# A minibinder on the sheet edge of a YbjN domain

The starting design is a 75-residue minibinder that lays its third strand along a strand of its target, a bacterial YbjN domain-containing protein, and rests its first helix against the adjoining sheet. All structures and effects described here come from a structural model, so they are plausible predictions that no experiment has checked.

Target sequence: MARVRLGPDTIRAILEEGGWPCHRIADDTFRSLFQGKNASFPFFVRIDPAGFVVFAIVPYLRSPSDAAIAGKLYARLLELNQSLLMAKFSIDDDLDVVLSVEYAVAELDRSEFDDALDVLSYYADRHYDELRKLCAGSDAIGRTGV

Starting design: GEVDLDDLEEVAEELKEGLRLYFGEENVEEVYEKVKPYLEENDGRSLVKLYFEVDGYDYYLIYDLATNIFYMERR

A model of the two together, with the target as the first chain:
């Protein structure tokens, strides 16, 4: 089967054909969401200029402001990363927790696109309650608006 | 500070979309009307926690306004 080169129109078509909500929010970015067994997760699909498609839940969690609790969260995220396949937890410049899957555009076909969504949704749903509870007892880190 | 009404409307629309996926088109408005007062009472990005009943089953909703993720338990 010939590989389909991904672009905004093909991403939209794949999401819609698969029954995923699809809202284009920028030239290279789509907003969607999925329903896990216990949770609903909004996410992005974005074509990165470096030639990757990024599937990401941002934020997955806000970092706790308590440093000891944040440290426990980050250690747990690193432990989970050792066992995750195709996906990773990270923190961004705002210290929001991100769960993401990334593929090179040239190597991604429809079945791999579907696999990326399945992987993102599986790990998001599997780990959310545990990680949310690790943050219990601390207020989230706030962004200064200045 | 004061909650931006545009931000609340965006949160509400995304929440309804998630509730539609979870409960189906026929139940989404009923469920949203139960959740809506708790969204209007919140003035920031905080957790909303709510018990309610749909079709004879009890649910516990935890909704995070900062991430727009909800977590649902059927009790």
């Amino acid at each position: 089967m010939a590989r389909v080169r991904l672009g905004p129109d093909t991403i939209r078509a794949i999401l819609e054909e698969g029954g995923w909500p699809c809202h284009r929010i920028a030239d290279d970015t789509f907003r969607s969401l999925f329903q896990g067994k216990n949770a609903s997760f909004p996410f992005f699909v974005r074509i990165d200029p470096a030639g990757f498609v990024v599937f990401a839940i941002v934020p997955y969690l806000r970092s706790p402001s308590d440093a000891a609790i944040a440290g426990k969260l980050y250690a747990r995220l690193l432990e989970l990363n050792q066992s995750l396949l195709m996906a990773k937890f990270s923190i961004d410049d705002d210290l929001d927790v991100v769960l993401s899957v990334e593929y090179a555009v040239a190597e991604l076909d429809r079945s791999e696109f579907d696999d990326a969504l399945d992987v993102l949704s599986y790990y998001a749903d599997r780990h959310y309650d545990e990680l949310r509870k690790l943050c219990a007892g601390s207020d989230a880190i706030g962004r200064t608006g200045v | 500070g004061e909650v931006d009404l545009d931000d609340l409307e965006e949160v509400a629309e995304e929440l309804k979309e998630g509730l539609r996926l979870y409960f189906g088109e026929e139940n989404v408005e009923e469920v949203y009307e139960k959740v809506k007062p708790y969204l209007e009472e919140n003035d920031g990005r905080s957790l909303v926690k709510l018990y309610f009943e749909v079709d004879g089953y009890d649910y516990y909703l935890i909704y995070d306004l900062a991430t727009n993720i909800f977590y649902m338990e059927r009790r």

The binder's Phe70 and Met72 pair through their main chains with target Ser40 and Asn38, while its Ile69 sits among the target aromatics Phe41, Tyr60 and Tyr128. In the preceding loop, binder Ala66 and Thr67 meet target Pro59, Leu61 and Arg62. From the helix, Glu14 forms a salt bridge with target Arg31, Glu17 hydrogen-bonds to target His23, and Leu21 and Tyr22 lean on target Leu33 and Gln35.

Each mutant carries replacements in the binder and is compared with the parent sequence, meaning the best design up to that point.

## The pairing strand and the loop before it

F70Y adds a hydroxyl to Phe70, which lies against target Ser40 as well as pairing with its backbone. The replacement is predicted to be damaging. The mutant cannot be placed reliably on the target, so contacts offer no explanation, though the ring's surroundings may not suit a polar tip.

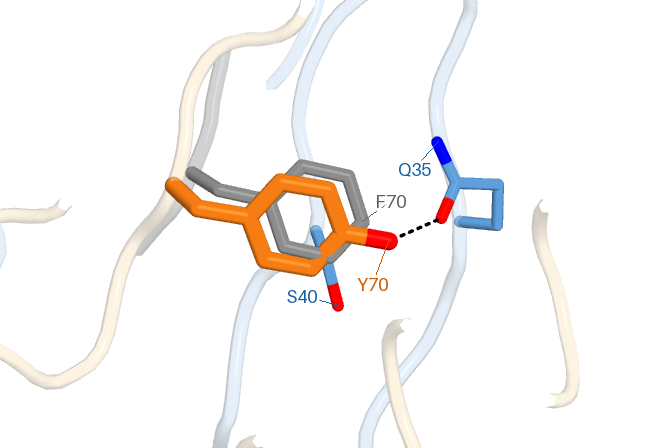
F70Y near target Gln35 and Ser40, with the old side chain in gray, the new one in orange and target residues in blue. The close-ups each come from a single predicted structure, whose polar contacts are dashed; the text counts only contacts that most of the models share.

F70D puts a short acid in place of the same ring beside target Ser40. Here the prediction is severely damaging, again with no dependable binding geometry. Aspartate gives up the hydrophobic surface and is a poor strand former, and either could undermine the pairing.

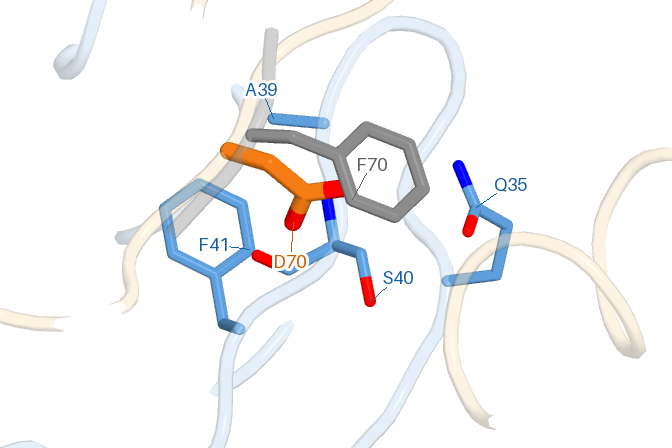
F70D, overlaid on the parent's pose, with target Gln35, Ala39, Ser40 and Phe41.

T67M lengthens the loop residue that nestles against target Pro59 and Leu61. It is predicted to be highly damaging. The binder's position becomes uncertain, perhaps because a space suited to compact threonine cannot take methionine.

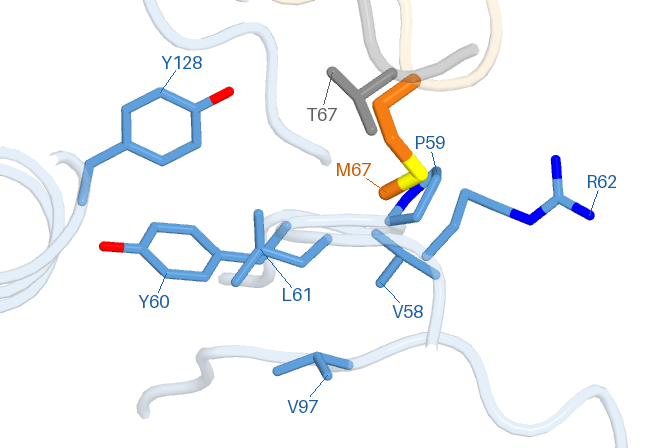
T67M, overlaid on the parent's pose, with target residues including Pro59, Tyr60, Leu61 and Arg62.

F70A+Y71K removes two neighboring rings, Phe70 from beside target Ser40 and Tyr71 from against target Asn38, Tyr128 and Asp129. Together they are predicted to be very damaging. No trustworthy complex emerges, and this mutant alone cannot apportion the blame.

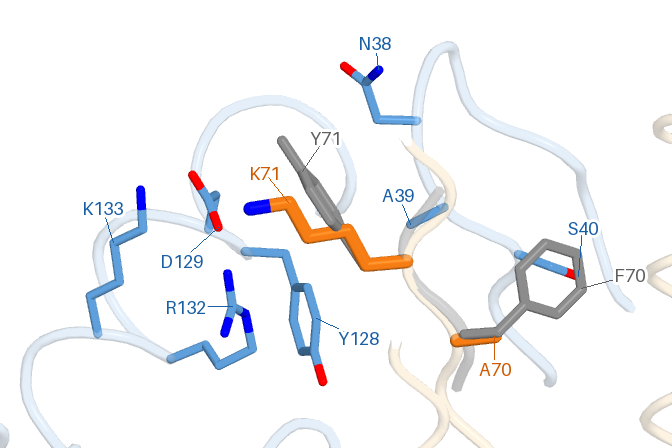
F70A+Y71K, overlaid on the parent's pose, with target residues including Asn38, Ser40, Tyr128 and Asp129.

Y71K alone takes the tyrosine away from target Asn38, Tyr128 and Asp129 while keeping binder Phe70. This is predicted to be advantageous, and the mutant becomes the parent sequence. Lys71 only grazes target Asn38 and Ala39, but contacts shift elsewhere. Binder Leu21 gains target Pro21 and Ser32, and binder Phe70 reaches target Leu33. Meanwhile the binder's Glu14 leaves target Pro42, its Glu17 leaves target Leu33, and its Met72 loses the main-chain pairing with target Asn38.

Removing the tyrosine may let the binder settle more snugly around target Leu33. The result also points to F70A as the harmful half of the preceding pair.

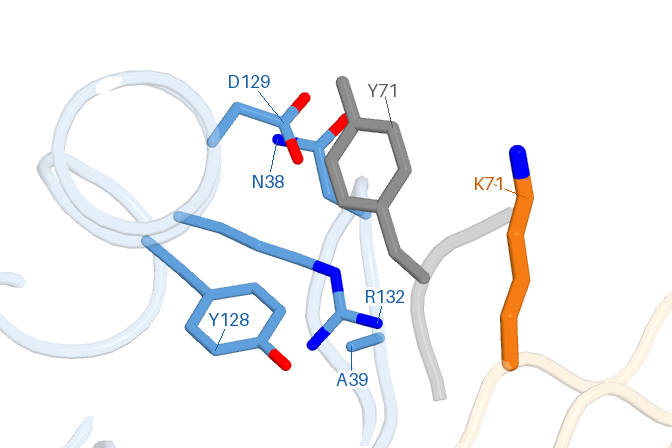
Y71K with target Asn38, Ala39, Tyr128, Asp129 and Arg132.

## The rim of the interface

G1Q+R20T changes the N-terminal glycine, which has no lasting target contact, and a helix arginine that brushes target His23. The predicted effect is neutral, and neither replacement is kept. Neither new residue engages the target, suggesting that the arginine's light contact contributes little.

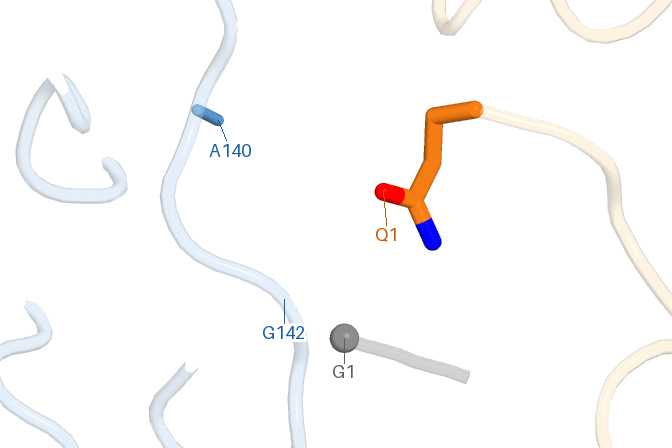
G1Q, with the parent overlaid on the mutant's pose, near target Ala140 and Gly142.

R45E reverses the charge of a loop residue with no steady partner on the target. It is predicted to be advantageous and joins Y71K in the parent sequence. Glu45 has no steady partner either, so contacts do not explain the gain. Target Arg143 is in the vicinity, making more favorable long-range electrostatics one possibility.

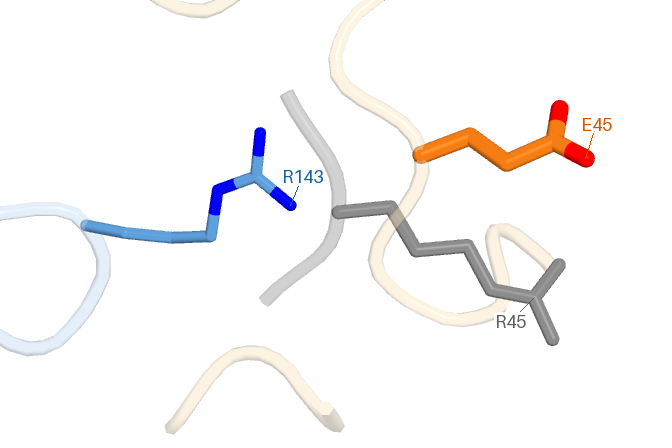
R45E with target Arg143.

D7K reverses a charge early in the first helix, where Asp7 makes no persistent target contact. The replacement is predicted to be tolerated, without benefit, and is left behind. Lys7 skims Gly142 and Val146 in the target's tail, probably too lightly to matter.

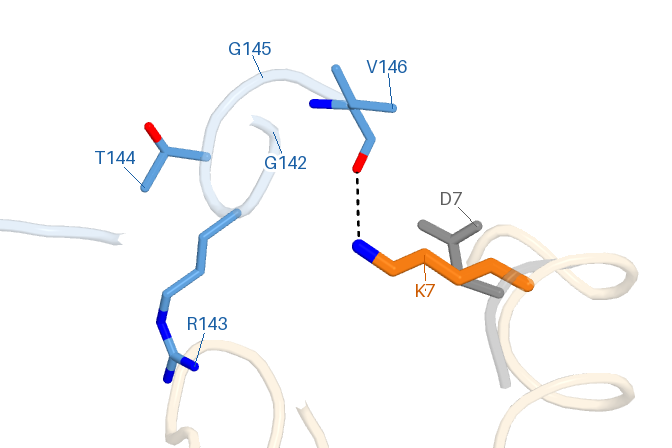
D7K with target residues Gly142 through Val146.

L50A+A66D trims a first-strand leucine that has no regular contact with the target and replaces the loop alanine lying against target Arg62. The prediction is advantageous, and both replacements are carried forward. Asp66 stays against target Arg62 and adds a backbone-mediated hydrogen bond with it, while binder Lys71 settles onto target Asn38 and Ala39. An acid beside an arginine is chemically reasonable, but the smaller residue at position 50 could also adjust the binder's own packing, so neither can be credited separately.

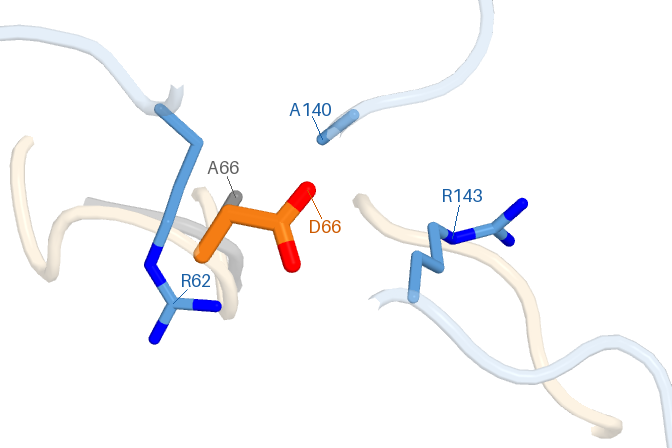
A66D with target Arg62, Ala140 and Arg143.

## The helix and strand around target Leu33, and the N-terminus

E17K reverses the charge of the glutamate that hydrogen-bonds to target His23 and now lies against target Arg31. It is predicted to be strongly damaging, and the binder no longer docks convincingly. Lysine would remove a hydrogen-bond acceptor and bring positive charge up to the arginine, a likely source of repulsion.

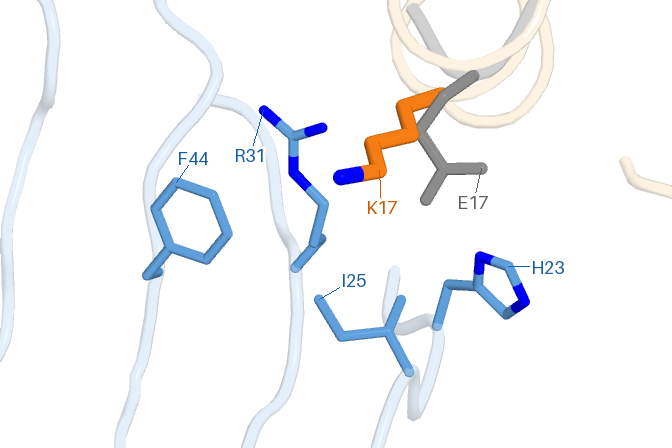
E17K, overlaid on the parent's pose, with target His23, Ile25, Arg31 and Phe44.

D43V+F70A changes a loop aspartate without a stable target contact and removes the ring that now spans target Leu33 and Ser40. This combination is predicted to be severely damaging. The complex is too uncertain to yield contacts. Loss of the ring is the likelier cause, given the earlier Phe70 mutants, although D43V may contribute.

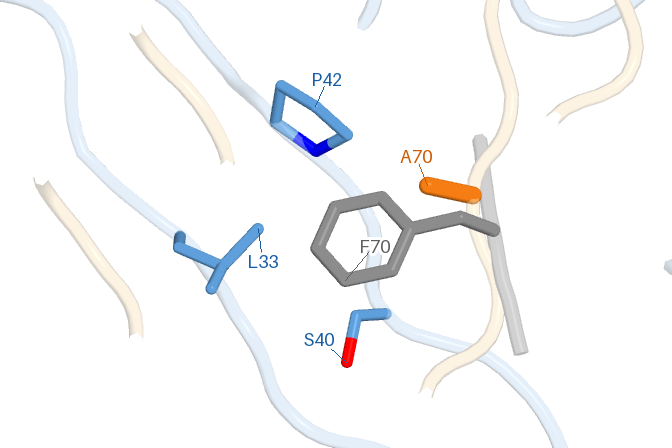
F70A, overlaid on the parent's pose, with target Leu33, Ser40 and Pro42.

L21M replaces the helix leucine seated against target Pro21, Arg31, Ser32 and Leu33. Conservative as it looks, the replacement is predicted to be highly damaging. Met21 touches the same residues, while binder Tyr22 loses target Leu33 and binder Lys71 gains a salt bridge with target Asp129. These shifts hardly explain so large an effect, but leucine's branched shape may fit the patch better than a flexible chain.

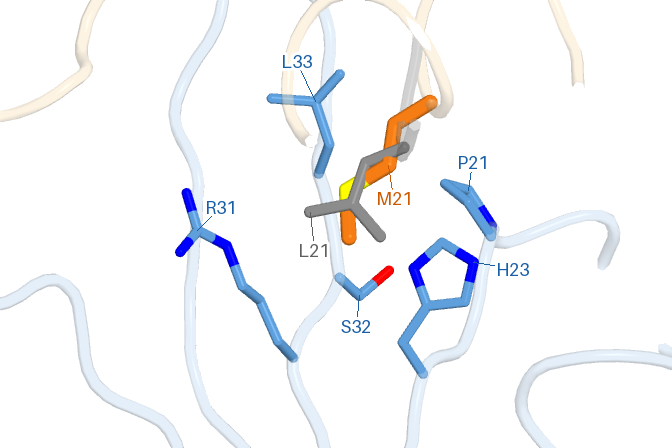
L21M with target Pro21, His23, Arg31, Ser32 and Leu33.

E2L+F70L puts leucine both at Glu2, which does not engage the target, and at Phe70, over target Leu33 and Ser40. The predicted result is very damaging, with no reliable placement of the binder. If position 70 is responsible, as its other variants suggest, hydrophobicity alone is insufficient and the flat ring matters.

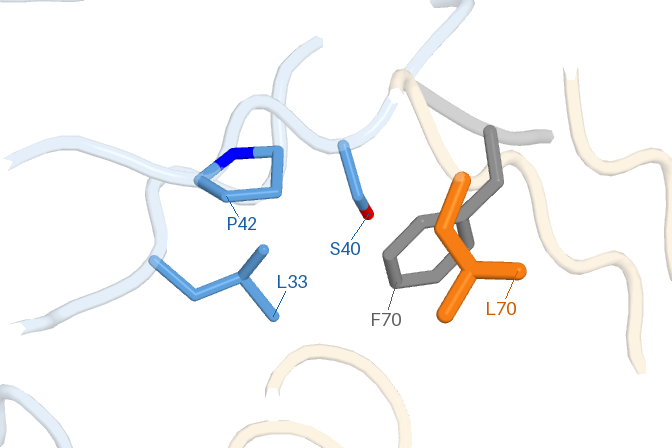
F70L, overlaid on the parent's pose, with target Leu33, Ser40 and Pro42.

E2K changes only that unengaged glutamate. It is predicted to be neutral, so the parent sequence stands. Lys2 also stays clear of the target, and binder Lys71 loosens from target Asn38 and Ala39 at no apparent cost. This tolerance supports, without proving, the idea that F70L harmed the previous mutant.

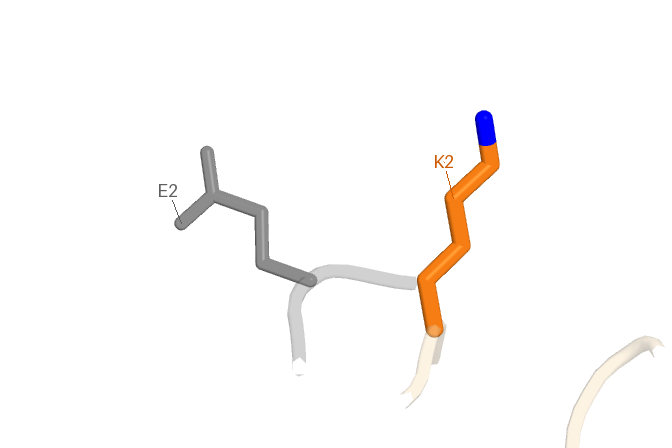
E2K, with the parent overlaid on the mutant's pose and no target residue near enough to draw.

L21W sets an indole where leucine meets target Pro21, Arg31, Ser32 and Leu33. The prediction is strongly damaging. Trp21 keeps target Pro21 and Leu33 but trades Arg31 and Ser32 for Gln35, and binder Arg20 and Tyr22 lose target His23 and Leu33, respectively. Elsewhere, binder Leu47 meets target Arg132, binder Asp64 hydrogen-bonds to target Tyr128, and binder Lys71 forms a salt bridge with target Asp129. The bulky ring seems to tilt the binder, and the new contacts evidently fail to make up for leucine's fit.

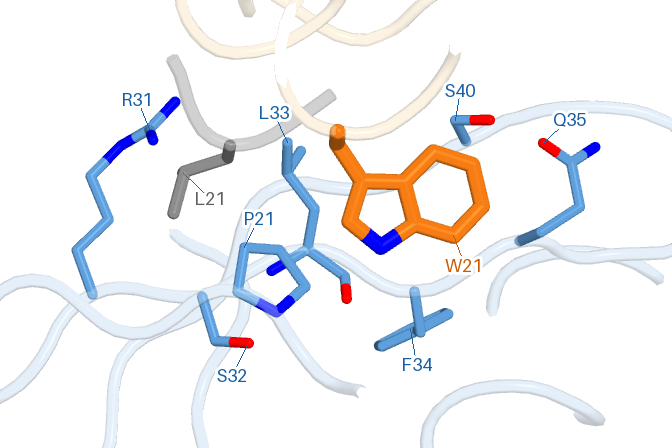
L21W with target residues including Pro21, Arg31, Ser32, Leu33 and Gln35.

## The loops facing the target's arginines

S46Y enlarges a loop serine that makes glancing contact with target Arg143. It is predicted to be tolerated but no better, and is not retained. Tyr46 hydrogen-bonds to target Arg132, while binder Lys71 slips from target Asn38 and Ala39. These changes may cancel, or a bond at the rim may gain little in competition with water.

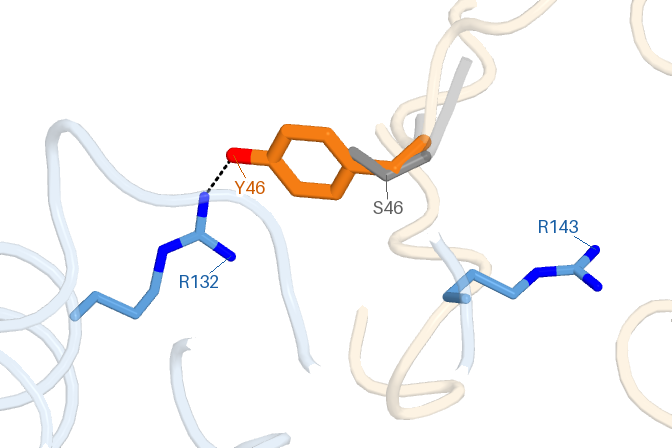
S46Y with target Arg132 and Arg143.

D66Q substitutes a longer, uncharged side chain for the aspartate that rests on target Arg62 and shares a backbone-mediated hydrogen bond with it. The predicted effect is neutral, and Asp66 stays. Gln66 makes only faint contact with target Pro59, Arg62, Ala140 and Arg143. Neither the charge nor the hydrogen bond therefore appears essential, which leaves open a role for L50A in the earlier gain.

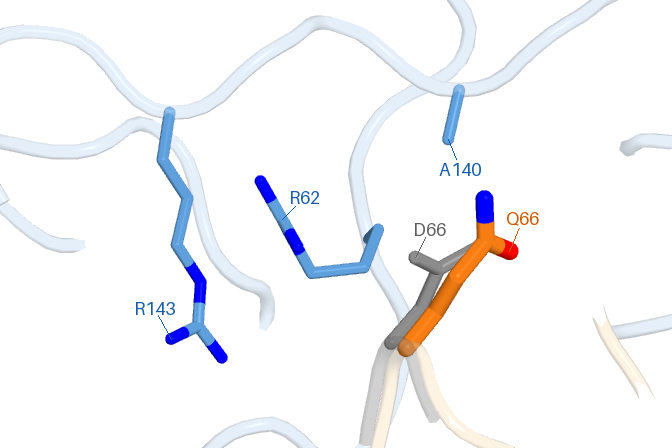
D66Q with target Arg62, Ala140 and Arg143.

## The interface as a whole

The best design carries R45E+L50A+A66D+Y71K. Relative to the start, this set is predicted to be highly advantageous, and the interface is modelled with confidence.

Final design: GEVDLDDLEEVAEELKEGLRLYFGEENVEEVYEKVKPYLEENDGESLVKAYFEVDGYDYYLIYDLDTNIFKMERR

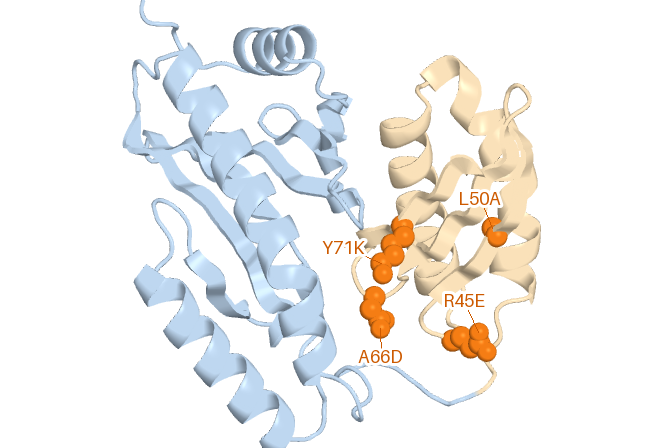
The final complex, with the target in pale blue, the binder in pale orange and side chains that differ from the start as orange spheres.

The predictions favor a binder that pairs a strand with target Ser40 and covers target Leu33 with closely fitted hydrophobic side chains. That means phenylalanine at binder position 70, where every mutant carrying something else fares worse, and leucine at 21, where methionine and tryptophan are both to be avoided. They also favor glutamate over lysine at 17, facing target His23 and Arg31, and compact threonine over methionine at 67, against target Pro59 and Leu61. Binder Glu14 on target Arg31 and binder Ile69 among the target's aromatics are present in both the starting and final models, though neither is varied.

At binder position 71, lysine is preferred to tyrosine, apparently for the packing it permits elsewhere, and at 45 glutamate is preferred to arginine. The binder's N-terminal end and positions 46 and 66 are more forgiving. Extra polar contacts at the rim are not predicted to compensate for disturbing the fit around target Leu33.